The nanobody covered a surface of the UPF0235 protein LCM4573_19250, from Pseudomonadota, made up of the N-terminal tail, the strand that follows it, a second strand and one face of the C-terminal helix. Each reported effect rests on how the interface was rated in a modelled structure, so structures and outcomes alike were computed, not measured.

Target sequence: MSRPYSRQSDHVRLSIRLTPNARRDGFDEIEIGADGEAYLKARVTEVPEGGKANKALIVLLAGKLKRPKSSISILSGETARKKILRIDGDPEEIMERLEAALRG

Starting nanobody, numbered sequentially rather than by an antibody scheme: QVKLEESGGGLVQAGGSLRLSCAASGRTFSIAIMGWFRQTPGKERELVAAILWRIDKTHYADSVKGRFTISRDNAKSTVYLQMNSLKPEDTAVYYCAAADYDPNKSYWGPGTQVTVSS

Structure prediction before any mutation:
Amino acid sequence: MSRPYSRQSDHVRLSIRLTPNARRDGFDEIEIGADGEAYLKARVTEVPEGGKANKALIVLLAGKLKRPKSSISILSGETARKKILRIDGDPEEIMERLEAALRG
Amino acid sequence: QVKLEESGGGLVQAGGSLRLSCAASGRTFSIAIMGWFRQTPGKERELVAAILWRIDKTHYADSVKGRFTISRDNAKSTVYLQMNSLKPEDTAVYYCAAADYDPNKSYWGPGTQVTVSS
Repeated sequence: MSRPYSRQSDHVRLSIRLTPNARRDGFDEIEIGADGEAYLKARVTEVPEGGKANKALIVLLAGKLKRPKSSISILSGETARKKILRIDGDPEEIMERLEAALRG
Repeated sequence: QVKLEESGGGLVQAGGSLRLSCAASGRTFSIAIMGWFRQTPGKERELVAAILWRIDKTHYADSVKGRFTISRDNAKSTVYLQMNSLKPEDTAVYYCAAADYDPNKSYWGPGTQVTVSS
């Protein structure tokens, strides 16, 4: 079983399932697969080619978390829908903002 | 370190009910997600239900929606699985599982047998 986000000493790692070419940018609910893998679903209007959807995802996250775009990077899955992102900063503060967004 | 112990398994007739419990002990305040998997011989474990601890959101496999309910007791660090309208195909070993916010840390219970007779 995996978690949708994990605490590190100076960052948070966030598991994302990205849908490009969507009607609107935004976050959906957390998805948990039959194998127990958990991902936060995200939608961006941008196309996947040339890293455009990835850049839009970082902009979306930066806005939601009220953090600089430069604090957010992709650790794995640059060319895949399932990605692991790194968000630099105080892990407790970042997790609280994520959780507030997920509650509604 | 988190330790998980299941209870409540057993034999029940089709249409009956069982309630599984999973008590977590140790460093439980960092748990991110807890849930139940089940496994029949020769198949991979499959998720049955999960609860996202800090946001109190639940998730169910399609095969159990409407019949099973996951719930929790924060004071006891315990998760429950209420299983209603049981069918013979629900027969399996049921495993409690948890993951904390640390990377690479997942925990599993020893499992409890649920047998649904026709």

At the start, CDR3 ran along the target's Met1 to Arg7, with its Tyr101 reaching across to Met95 and Glu99 on the target helix. CDR2 lay against the target's Ile30, Ile32, Glu99, Leu102 and Arg103, while framework residues Phe37 and Leu47 met the target's Met1 and the stretch from Ile32 to Gly36.

The first design combined Leu52Phe and Arg54Ser in CDR2 with Ser106Asp in CDR3, and was a far poorer predicted binder than the start. Leu52 had rested on the target's Ile30, Arg54 had formed a salt bridge with its Glu99, and Ser106 had hydrogen-bonded to its Met1 backbone. The variant could not be placed reliably, so no single mutation could be blamed.

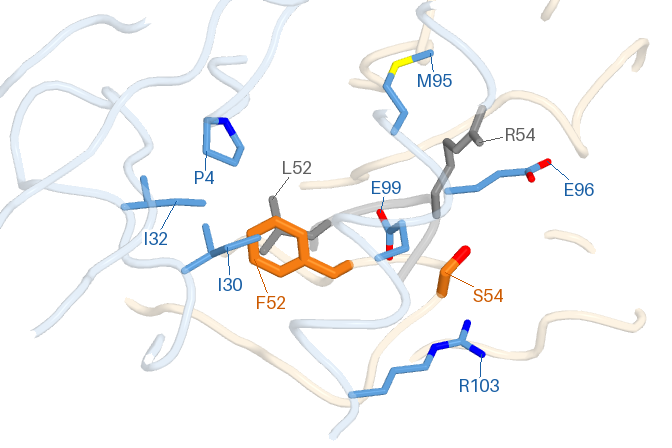
Arg54Ser and Leu52Phe near the target's Ile30, Glu99 and Arg103, with old side chains gray, new ones orange and target residues blue. Dashes in these pictures mark polar contacts in a single prediction; only those that persist from model to model count as bonds in the text.

Met34Ile in CDR1, Lys57Leu in CDR2 and Ala99Gln in CDR3 together gave a large predicted loss. The original residues had only grazed the target: Met34 at Met1, Lys57 at Leu102 and Arg103, and Ala99 along the first three residues. Glutamine may have crowded the tail, but no dependable complex emerged to show it.

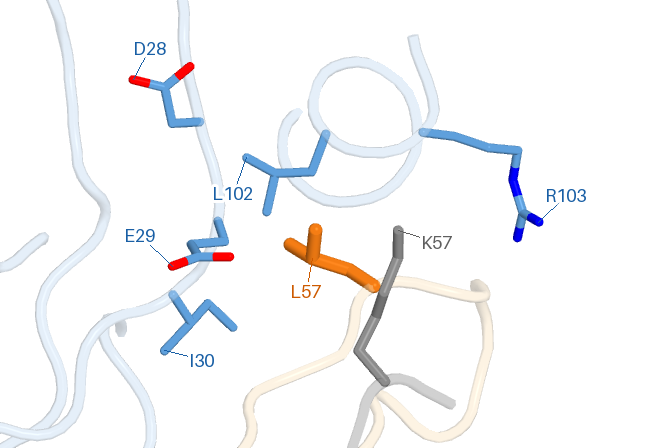
Lys57Leu beside the target's Glu29, Ile30, Leu102 and Arg103.

Ser30Gly in CDR1, with Lys57Ser and Ser106Asn, made a poorer predicted binder. Binder position 30 had no stable contact either way, and Ser57 merely brushed the target's Ile30. Asn106 hydrogen-bonded to the target's Arg3 in place of Met1. The framework also lost its contacts with target Asp35 and Gly36 and its backbone bond to Ala34, though which mutation mattered was unclear.

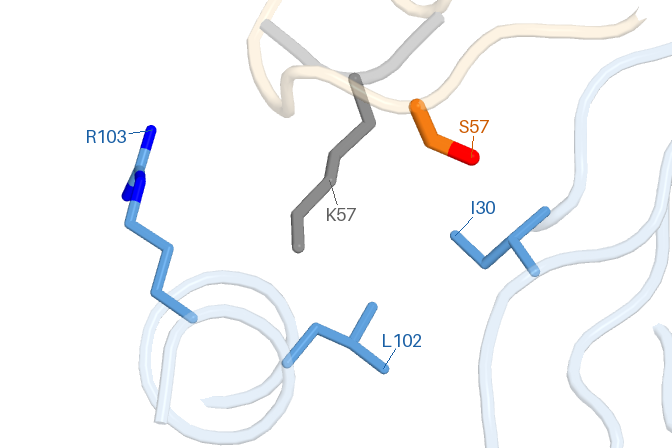
Lys57Ser with the target's Ile30, Leu102 and Arg103.

Ala32Leu in CDR1, with Arg54Ser and Ser106Asp, gave a predicted gain and became the running best. Where alanine had scarcely reached the target's Arg3, leucine packed against both Arg3 and Tyr5. Ser54 replaced the salt bridge to target Glu99 with a hydrogen bond, and Tyr101 now packed on that glutamate too. Asp106 kept the bond to the Met1 backbone and formed a salt bridge with Arg3, as the binder's Asp100 lost its own. This design differed from the first only in having leucines at both 32 and 52, which suggested that the serine and aspartate were acceptable in the right surroundings.

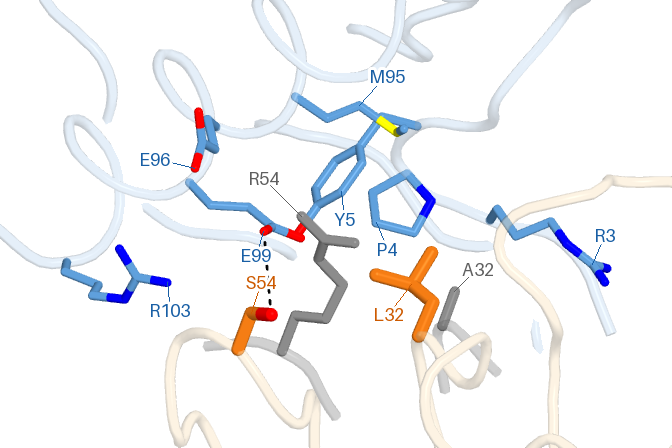
Arg54Ser and Ala32Leu among the target's Arg3, Tyr5, Glu99 and Arg103.

A large predicted loss followed from Ala99Thr, Pro103Glu and Asp106Ser, all in CDR3. Ala99 had been tucked against the target's Met1 and Arg3, Pro103 had lain on its Ser6, and Asp106 had paired with Arg3. The variant had no trustworthy placement. Added bulk, a looser loop and the missing charge were all plausible causes.

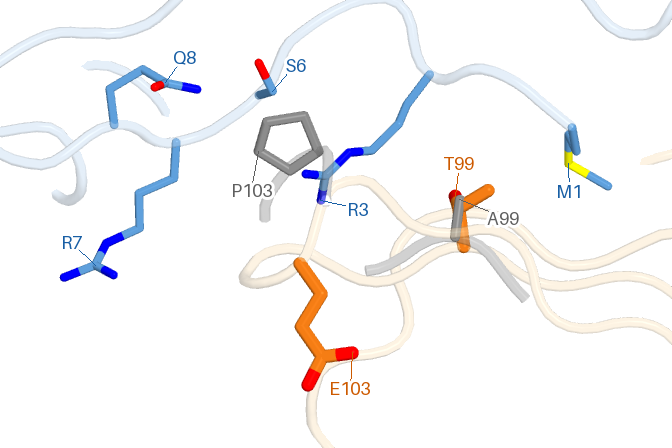
Ala99Thr and Pro103Glu along the target's Met1, Arg3 and Ser6.

Asp106Glu alone was a poorer predicted binder than the running best. Glutamate kept the charge but lost both the hydrogen bond to the target's Met1 and the salt bridge to Arg3, making only glancing contact with either. Its extra methylene probably carried the carboxylate past the spot where it could serve both. New packing between Leu52 and the target's Pro4 did not compensate.

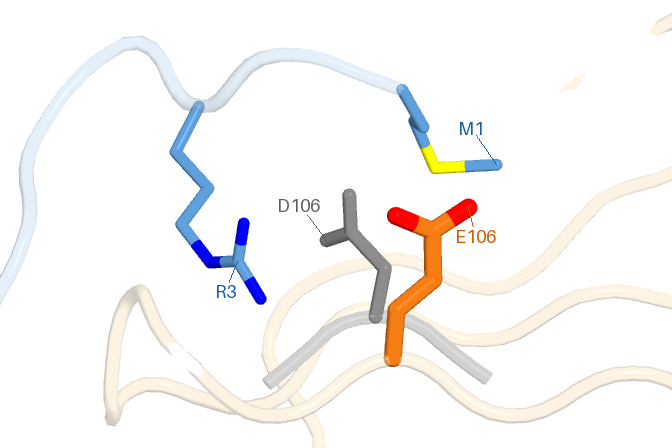
Asp106Glu next to the target's Met1 and Arg3.

With Leu52Trp, the predicted loss was large. This CDR2 leucine had sat loosely against the target's Pro4, Ile30 and Ile32. Tryptophan suits such a hydrophobic patch chemically, but the complex became uncertain, perhaps because the double ring exceeded the available room.

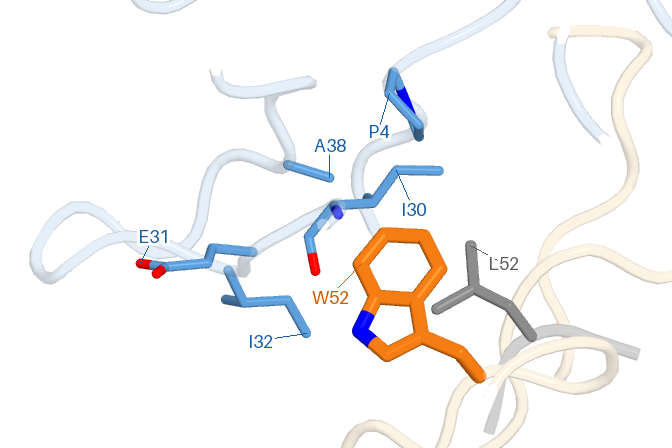
Leu52Trp facing the target's Pro4, Ile30 and Ile32.

Leu32Phe in CDR1 and Asp102Asn in CDR3 yielded a much poorer predicted binder, with no reliable binding position. Leu32 had fitted against the target's Arg3 and Tyr5, where a rigid ring may sit badly. Asp102 had bonded to Arg3 through its backbone, which asparagine could also do, although a negative charge near the arginine was lost. The two effects were not separated.

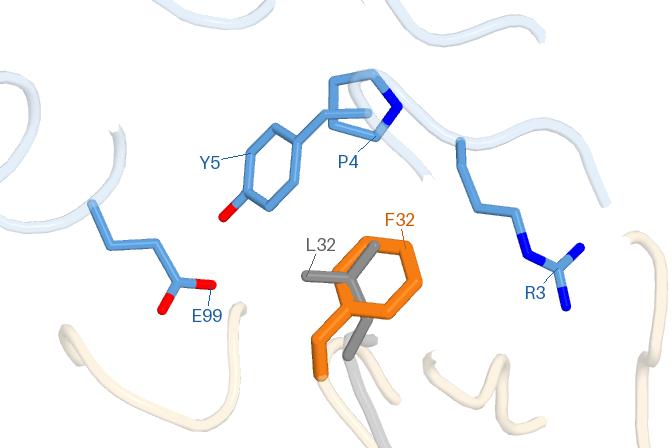
Leu32Phe, laid onto the earlier design's pose, with the target's Arg3 and Tyr5.

The CDR2 pair Ser54Arg and Ile55Tyr brought a large predicted loss. Ser54 had hydrogen-bonded to the target's Glu99 and Arg103, and Ile55 had nestled against Glu99, Leu102 and Arg103. Because arginine had been accommodated in the starting design, the bulky tyrosine was the likelier cause, but the model was too uncertain to confirm this.

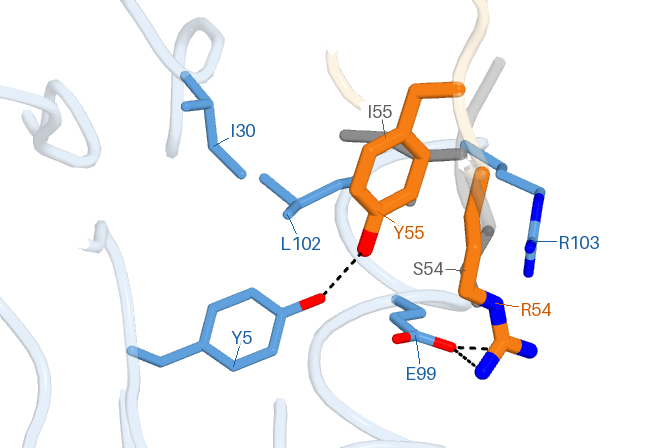
Ile55Tyr and Ser54Arg by the target's Glu99, Leu102 and Arg103.

Combining Leu32Arg with Leu52Phe produced a far poorer predicted binder that could not be positioned with confidence. Arginine put a positive charge where leucine had packed on the target's Arg3 and Tyr5, inviting repulsion. Phenylalanine enlarged the side chain facing target Pro4, Ile30 and Ile32, and its own effect could not be read from this pair.

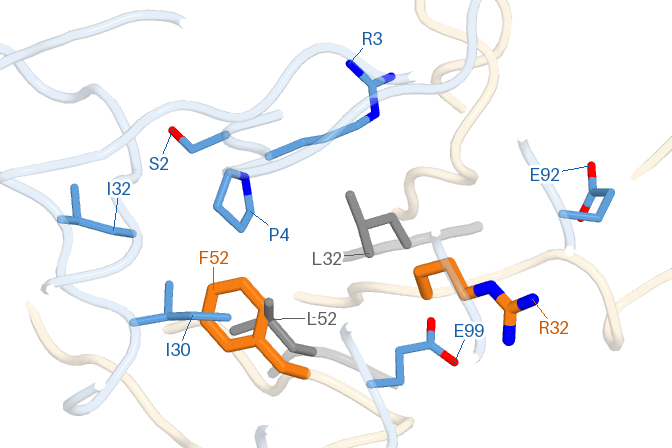
Leu32Arg and Leu52Phe with the target's Arg3, Pro4, Ile30 and Ile32.

Ala99Asp by itself caused a large predicted loss. The target's Arg3 might seem to invite an acid, but the alanine's methyl group had packed directly against it and Met1. No convincing complex formed, suggesting a snug site with little room for a carboxylate and the water it needs.

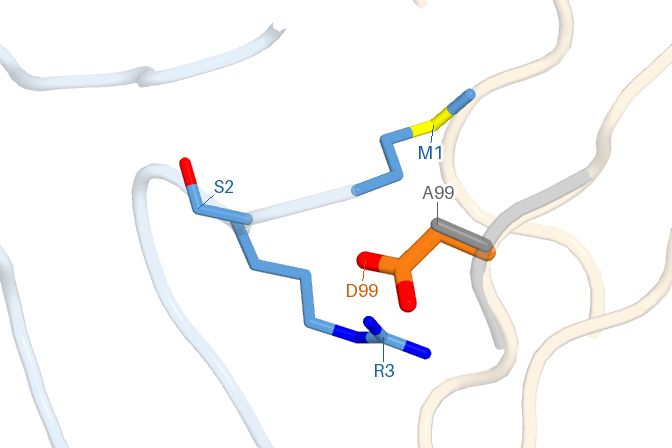
Ala99Asp, laid onto the earlier design's pose, beside the target's Met1, Ser2 and Arg3.

Leu32Arg with Lys105Arg in CDR3 was also a much poorer predicted binder, again without a dependable placement. Lys105 had bonded to the target's Arg3 through its backbone, and arginine preserved its charge. Suspicion therefore fell mainly on Arg32, which once more replaced hydrophobic packing on Arg3 and Tyr5 with a positive charge.

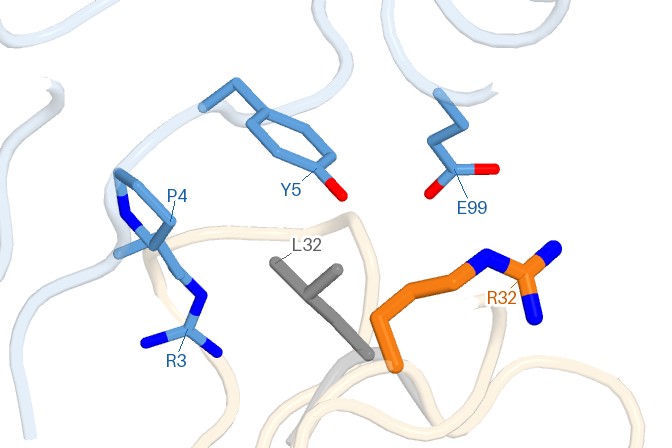
Leu32Arg, laid onto the earlier design's pose, near the target's Arg3 and Tyr5.

For Ala99Trp the result was a large predicted loss. The biggest side chain replaced the methyl group that had lain against the target's Met1 and Arg3, and the binding position became doubtful. Since aspartate had fared similarly, size seemed a better explanation than polarity.

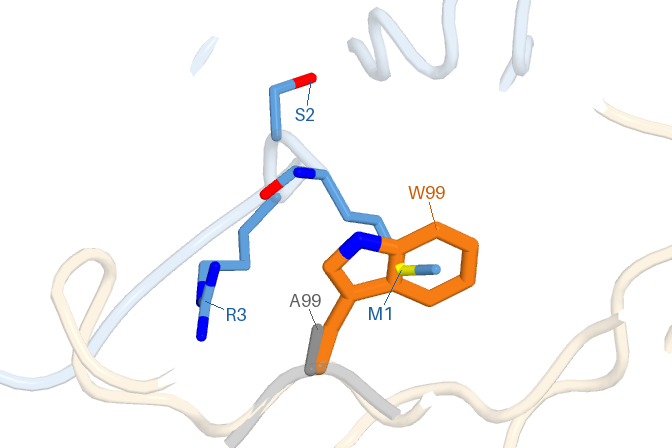
Ala99Trp, laid onto the earlier design's pose, against the target's Met1, Ser2 and Arg3.

Ala99Val and Pro103Asp left the design a far poorer predicted binder, with no credible complex. Valine added branching beside the target's Met1 and Arg3, while aspartate removed the proline ring from Ser6. The result fitted a tight size limit at binder position 99. Pro103 was never changed alone, so its importance stayed uncertain.

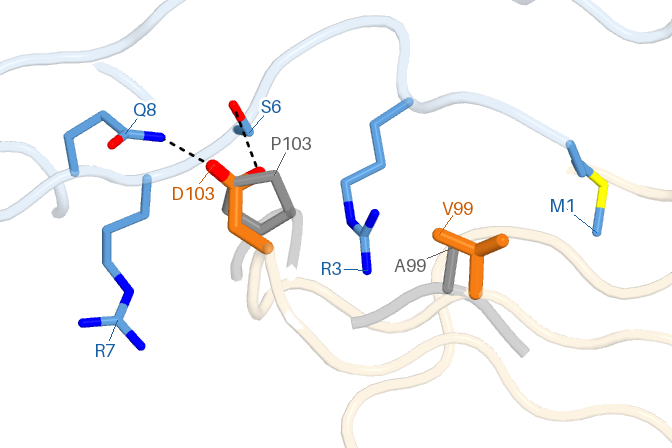
Pro103Asp and Ala99Val along the target's Met1, Arg3 and Ser6.

Leu52Phe on its own was a better predicted binder and became the running best. The ring packed on the target's Pro4 and Ile30, which leucine had only skimmed, apparently filling space that tryptophan overfilled. Lys57 gained a hydrogen bond to the Ile30 backbone, while Ser54 lost its contacts with target Glu99. The two earlier designs with Phe52 differed from this one only in having alanine or arginine at binder position 32, so the predicted gain appeared to depend on Leu32.

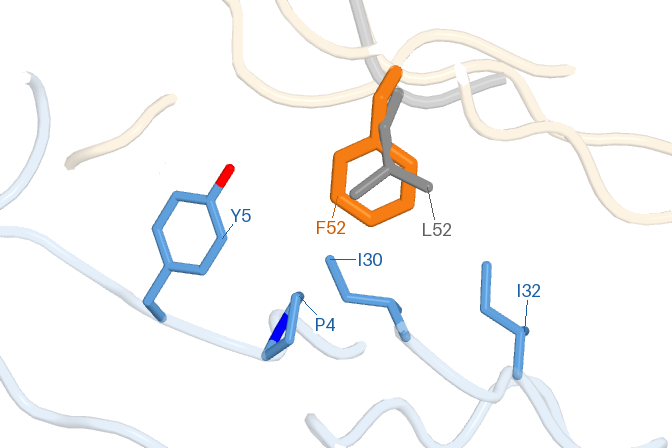
Leu52Phe with the target's Pro4, Tyr5, Ile30 and Ile32.

Ile33Met in CDR1 and Trp53Ile in CDR2 delivered a predicted gain, and both were carried forward. Ile33 had packed on the target's Met1, whereas methionine only brushed Met1 and Ile32. Neither residue at 53 made a lasting contact. Elsewhere, Leu47 packed on target Ile32 and Ser54 regained Glu99, while Lys57 lost its bond to Ile30. The mutated residues' own contacts did not explain the result, and the loops may simply have settled differently.

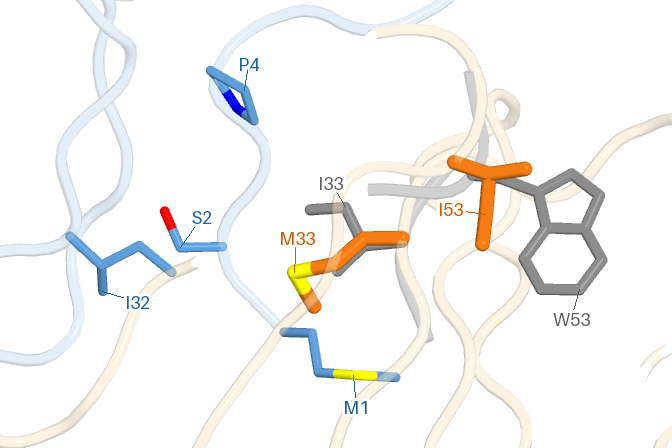
Ile33Met and Trp53Ile near the target's Met1, Pro4 and Ile32.

His59Pro in CDR2 with Tyr101His in CDR3 gave a predicted loss against the running best. Proline kept the packing on the target's Ile32 and added Ile30. His101 still hydrogen-bonded to target Glu99, but lost tyrosine's packing on Tyr5, Met95 and Glu99 and its backbone bond to Arg7. Phe52 also left Ile32, and Ser54 lost hydrogen bonds to the helix. The smaller ring at 101 probably mattered, though it was not tested alone.

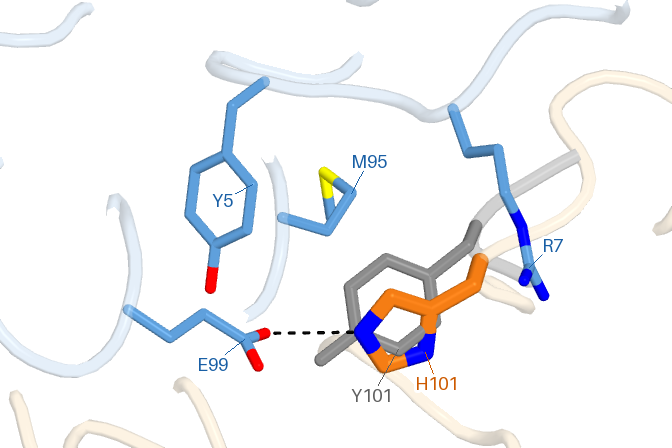
Tyr101His among the target's Tyr5, Arg7, Met95 and Glu99.

The best design overall carried Ala32Leu, Ile33Met, Leu52Phe, Trp53Ile, Arg54Ser and Ser106Asp. It was a far better predicted binder than the start, with a confidently modelled interface.

Final sequence: QVKLEESGGGLVQAGGSLRLSCAASGRTFSILMMGWFRQTPGKERELVAAIFISIDKTHYADSVKGRFTISRDNAKSTVYLQMNSLKPEDTAVYYCAAADYDPNKDYWGPGTQVTVSS

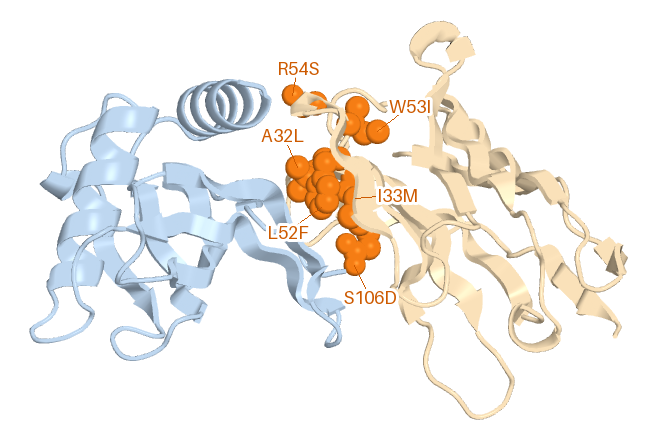
The whole final complex, with the target pale blue, the binder pale orange and the side chains that differ from the start as orange spheres.

The predictions favored a binder that closely enclosed the target's N-terminal tail. Met1 was surrounded by the binder's Phe37, Ala97, Ala99, Asp106 and Trp108, and Arg3 took backbone hydrogen bonds from Asp100, Asp102 and Lys105. The preferred side chains here were a medium-sized aliphatic one at 32, alanine at 99 and a short acid at 106 to pair with Arg3.

On the target's hydrophobic patch of Pro4, Ile30 and Ile32, the predictions favored a single aromatic ring at 52, provided Leu32 was present, with Leu47 and His59 alongside. Against the helix, the best design used a small polar Ser54, an aliphatic Ile55 and Tyr101, which spanned target Tyr5, Met95 and Glu99. Its Lys57 formed a salt bridge with target Glu29.

The clearest things to avoid were extra bulk at binder position 99, tryptophan at 52 and the longer acid at 106. Arginine or phenylalanine at 32, tyrosine at 55, histidine at 101 and acids at 103 also accompanied predicted losses, though on evidence mostly shared with other mutations.